# Fitting an antibody to a Toprim domain protein

The surface this antibody covers, on a Toprim domain-containing protein from Bacillales, takes in two helical stretches, nearby loops and strands, and the N-terminus. Acidic side chains dot the patch, alongside hydrophobic and basic ones.

Target: MEFRRVLIVEGASDRQRLQKVLAEQVEIICTNGTVSPYRIEEMLMPYEDCELFVFFDADESGEKIRTLFKRAYPEAIHLYTERVYKQVETTPYRVLASILLAENFEIHPEFLL

Starting antibody Fv: VH: QVQLQESGPGLVKPSETLSLTCTVSGFTVGRRRLHWVRQAPGKGLEWLGVIVRNGRTNYNTPFTSRLTISVDTSKNQFSLKLSSVTAADTAVYYCARRRLTYIYHWGQGTLVTVSS VL: EIVLTQSPDFQSVTPKEKVTITCRASQSVLYLLHWYQQKPDQSPKLLIKHTKTLLSGIPSRFSGSGSGTDFTLTINSLEAEDAATYYCQQSVGGSWTFGQGTKLEIK

All structures here are computer models, and every effect on binding is a prediction drawn from them, not a measurement. Antibody residues are marked HC (heavy chain) or LC (light chain), and unmarked residues belong to the target. Numbering runs sequentially along each chain. Each round is built on, and compared with, the best design so far.

## 1. What does HC T101Y do in CDR-H3?

It is predicted to be severely damaging. HC Thr101 rests against the target's Tyr73, and with tyrosine in its place the model finds no convincing binding pose. The ring may be too bulky for this spot.

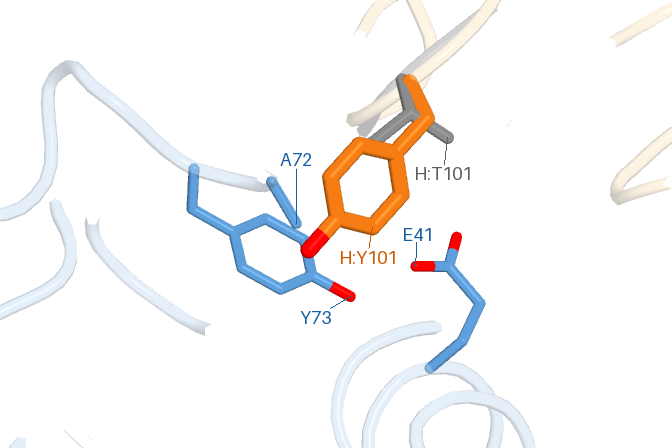
HC T101Y laid onto the earlier pose near Glu41, Ala72 and Tyr73, with the old side chain gray, the new one orange and target residues blue. These views use one predicted model apiece and draw its polar contacts as dashes; only those that persist from model to model count as bonds in the text.

## 2. How does HC R53H + R99P fare?

The pair underperforms in silico. HC Arg53 in CDR-H2 touches Phe3 and forms a salt bridge with Glu51, while HC Arg99 in CDR-H3 pairs with Glu48. The variant cannot be placed reliably. Lost positive charge or a proline-constrained loop could be responsible.

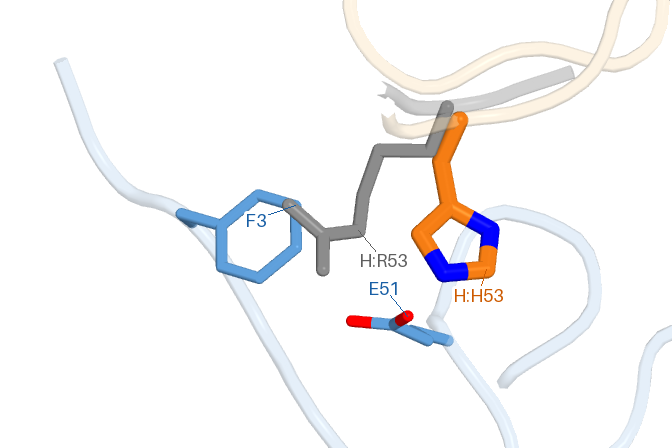
HC R53H laid onto the earlier pose beside Phe3 and Glu51.

## 3. What about HC R98K + LC V92F?

This variant is far less likely to bind, by the model. HC Arg98 in CDR-H3 bridges to Glu75, and LC Val92 in CDR-L3 only grazes Arg71. Lysine keeps the charge with less reach, and phenylalanine adds bulk, but no dependable pose emerges and neither mutation can be singled out.

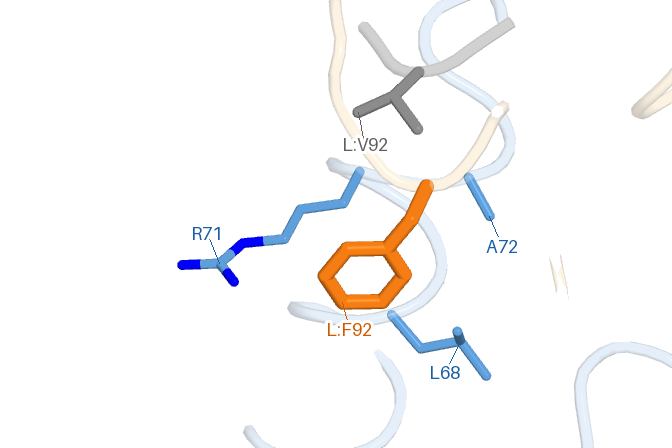
LC V92F with Leu68, Arg71 and Ala72.

## 4. What happens with HC L100A?

It underperforms badly in silico. HC Leu100 in CDR-H3 nestles among Glu41, Leu44, Met45, Glu48 and Tyr73. Alanine probably leaves this partly hydrophobic site unfilled, and the modelled pose becomes uncertain.

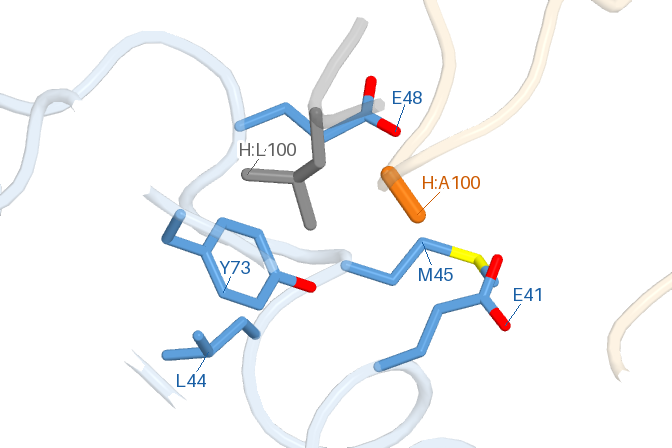
HC L100A amid Glu41, Leu44, Met45, Glu48 and Tyr73.

## 5. How does HC N54R affect CDR-H2?

The mutation is predicted to be strongly advantageous. HC Asn54 scarcely reaches Glu51, whereas arginine forms a salt bridge with it and lies against Phe3. Length and positive charge both seem to suit this site. Other contacts rearrange, with HC Tyr102 meeting Met45 and HC Arg97 losing its bridge to Asp49. HC N54R is carried forward.

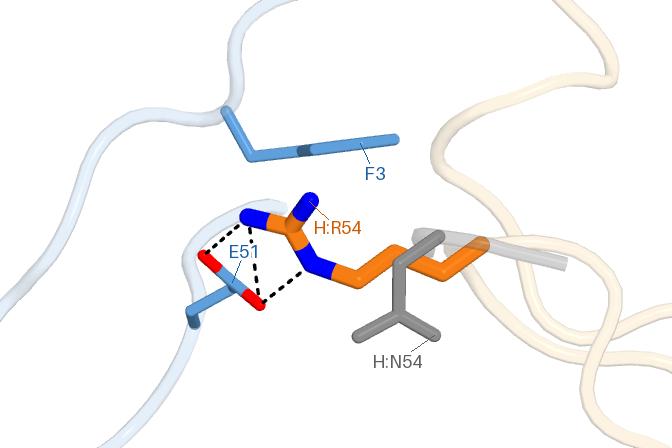
HC N54R beside Phe3 and Glu51.

## 6. What comes of HC R32S + R98S?

By the model, this variant is less likely to bind. HC Arg32 in CDR-H1 pairs with Asp49 and HC Arg98 with Glu75, but neither serine holds a consistent contact, and the antibody shifts position. Giving up two salt bridges plausibly explains the cost, though their shares are unknown.

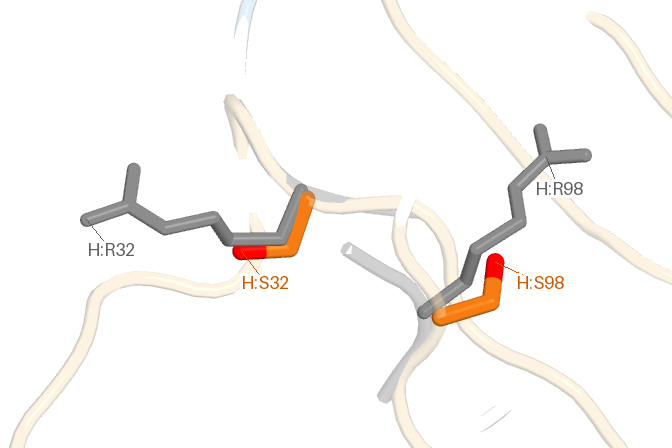
HC R32S + R98S, with the old binder laid onto the new pose.

## 7. What does LC L30W do in CDR-L1?

It outperforms the best design so far in silico. Both leucine and tryptophan lean on the target's Arg71, but the broad indole ring may offer arginine a better surface. HC Thr101 also picks up Ala72, and LC Leu32 replaces LC Val92 against Arg71. LC L30W is kept.

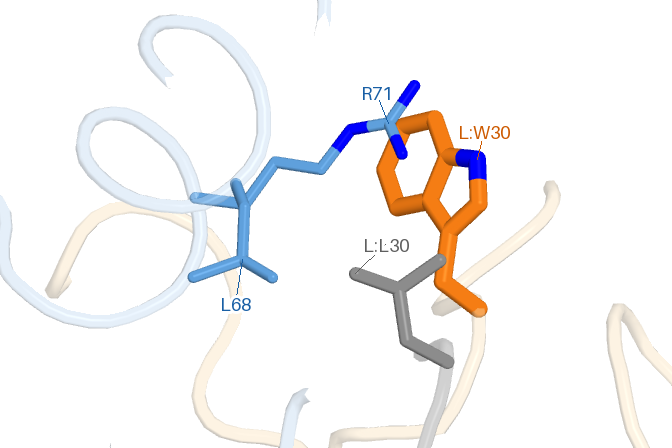
LC L30W next to Leu68 and Arg71.

## 8. How does HC L100Y compare?

Tyrosine here is predicted to be highly damaging. It retains leucine's contacts with Glu41 and Met45 but gives up Leu44, Glu48 and Tyr73, and neighboring HC Arg99 loses its bridge to Glu48. New contacts elsewhere do not compensate. Taken with alanine, this suggests a site particular about size and shape.

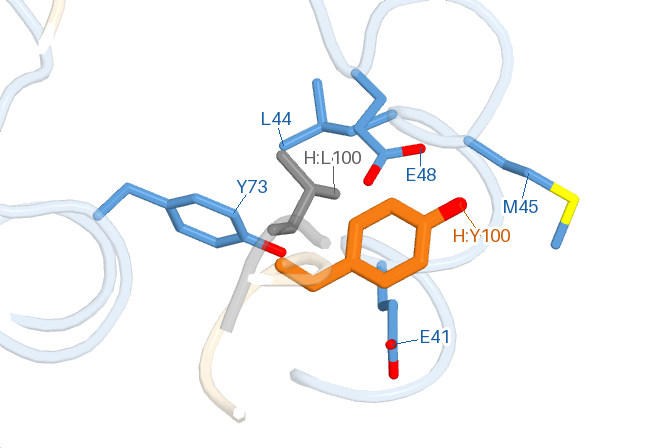
HC L100Y with Glu41, Leu44, Met45, Glu48 and Tyr73.

## 9. What about HC R31M in CDR-H1?

It is predicted to be tolerated, with no real change, and is not kept. Methionine preserves the contact with Phe3 but drops arginine's hydrogen bond to the Glu2 backbone. It also removes a positive charge near the target's Arg4, which may offset that loss.

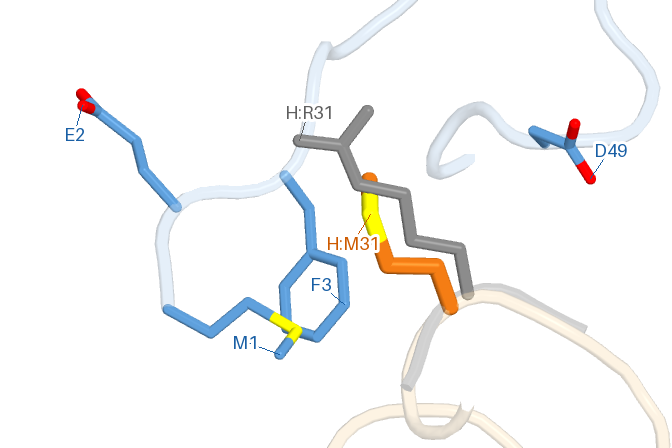
HC R31M near Met1, Glu2, Phe3 and Asp49.

## 10. What happens with HC R32A + R53P?

The pair makes the antibody more likely to bind, by the model. Going in, HC Arg32 bridges to Glu48 and touches Asp49; alanine merely brushes Asp49. HC Pro53 stays against Phe3 but loses arginine's contact with Glu51 and its hydrogen bonds to the Asp49 and Cys50 backbones.

Meanwhile, HC Arg33 gains a bond to the Cys50 backbone, HC Arg54 settles against Glu51 and HC Arg97 regains Asp49. Thinning a crowded arginine cluster may let the rest sit better. Both mutations go forward, their separate effects unknown.

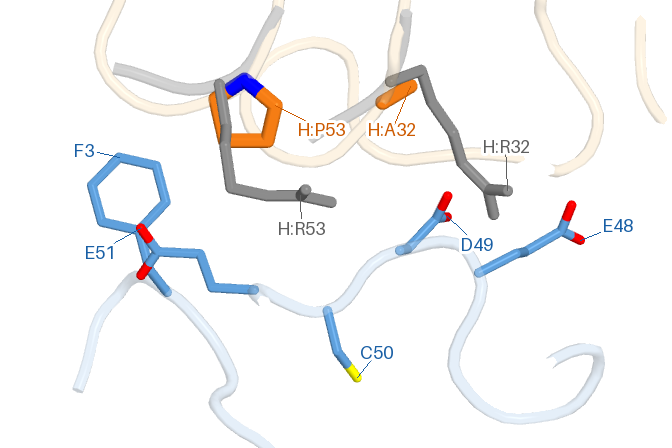
HC R32A + R53P with Phe3, Glu48, Asp49, Cys50 and Glu51.

## 11. How does HC R31Y fare?

It performs about the same in silico and is not adopted. Tyrosine keeps the hydrogen bond to the Glu2 backbone and adds packing against Met1, Glu2, Phe3 and Asp49. Extra contact at the target's N-terminus need not improve predicted binding.

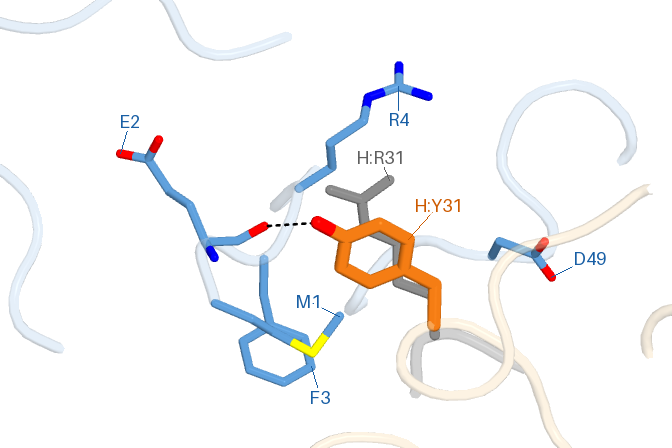
HC R31Y beside Met1, Glu2, Phe3, Arg4 and Asp49.

## 12. What does HC T101Y do in the current design?

Again it underperforms by a wide margin in silico. Tyrosine touches Ala72 and Tyr73 just as threonine does. HC Arg31 loses its bond to Glu2, but that bond was dispensable in round 9, so the contacts do not explain the drop. Excess bulk remains a possibility.

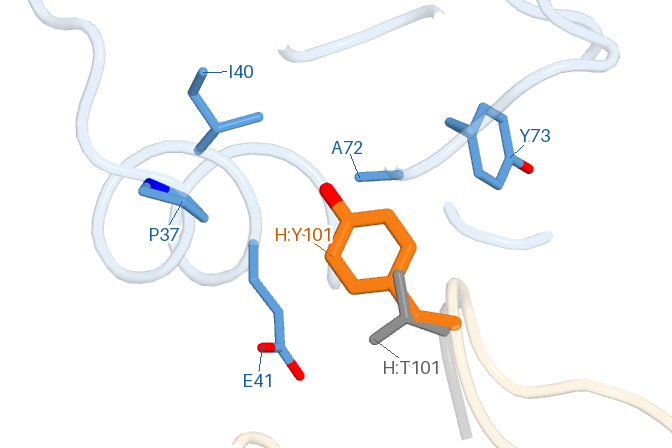
HC T101Y among Pro37, Ile40, Glu41, Ala72 and Tyr73.

## 13. What comes of HC R31T + L100I?

The combination is predicted to be very damaging. HC Thr31 trades the Glu2 hydrogen bond for contacts with Phe3 and Asp49, while HC Ile100 touches the same residues as leucine, leaving no obvious cause. Since HC position 31 has accepted other side chains, isoleucine's branching near the backbone is a suspect, though it is not tested alone.

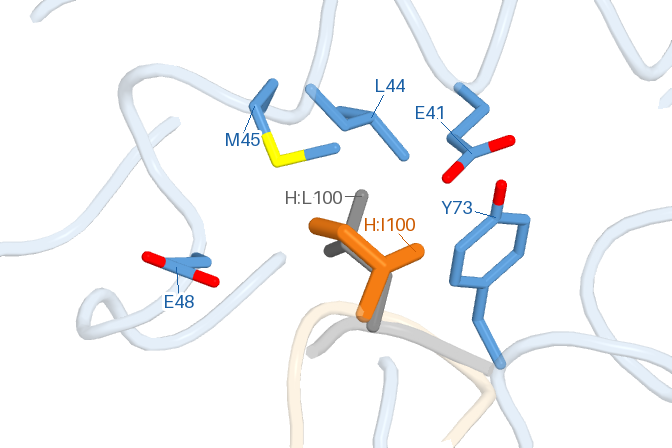
HC L100I amid Glu41, Leu44, Met45, Glu48 and Tyr73.

## 14. How does HC R31N + R54Y compare?

The model rates it less likely to bind. HC Asn31 touches Phe3 in place of bonding to Glu2. HC Tyr54 still meets Glu51, but without arginine's salt bridge or its Phe3 contact. That loss fits round 5, although either mutation could contribute.

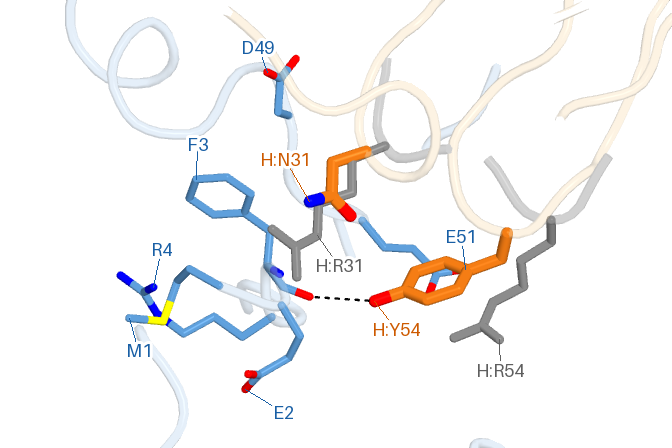
HC R31N + R54Y with Met1, Glu2, Phe3, Arg4, Asp49 and Glu51.

## 15. What does LC G93L do in CDR-L3?

Leucine is predicted to be tolerated, with no clear gain, so glycine stays. Both form the same backbone-to-backbone hydrogen bond with Arg71, which probably explains why the side chain matters little.

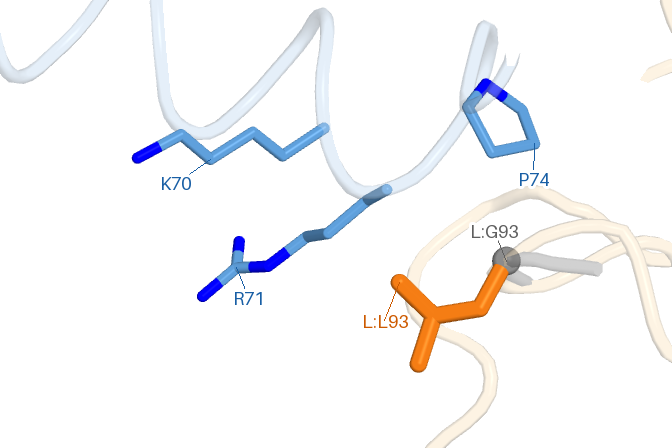
LC G93L near Lys70, Arg71 and Pro74.

## What this target wants from a binder

The best design overall comes from round 10 and carries HC R32A + R53P + N54R with LC L30W. It far outperforms the start in silico, and its interface is modelled with confidence.

Final antibody Fv: VH: QVQLQESGPGLVKPSETLSLTCTVSGFTVGRARLHWVRQAPGKGLEWLGVIVPRGRTNYNTPFTSRLTISVDTSKNQFSLKLSSVTAADTAVYYCARRRLTYIYHWGQGTLVTVSS VL: EIVLTQSPDFQSVTPKEKVTITCRASQSVWYLLHWYQQKPDQSPKLLIKHTKTLLSGIPSRFSGSGSGTDFTLTINSLEAEDAATYYCQQSVGGSWTFGQGTKLEIK

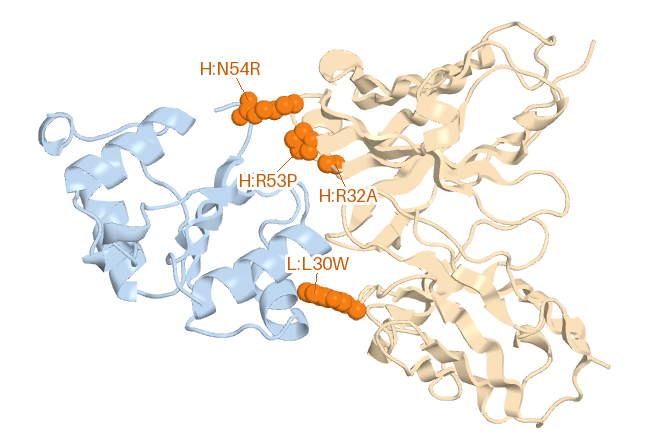
The final complex, with the target pale blue, the antibody pale orange and side chains that differ from the start as orange spheres.

The predictions favor a closely fitted CDR-H3, with leucine at HC 100 against Leu44, Met45 and Tyr73, and a compact threonine at HC 101. Around it, they favor arginines that reach acidic partners. HC Arg54 at Glu51 has the most direct support, while HC Arg33, HC Arg97, HC Arg98 and HC Arg99 cover Glu48, Asp49 and Glu75. At the target's Arg71, they favor a broad aromatic at LC 30, with LC 93 contributing through its backbone. HC 31 accepts several side chains.

The predictions argue against shrinking or enlarging HC Leu100 and against tyrosine at HC 101. Paired mutations also suggest caution in replacing HC Arg98 or HC Arg99. Yet alanine and proline together are preferred to arginines at HC 32 and HC 53, so the placement of positive charge appears to matter more than the amount.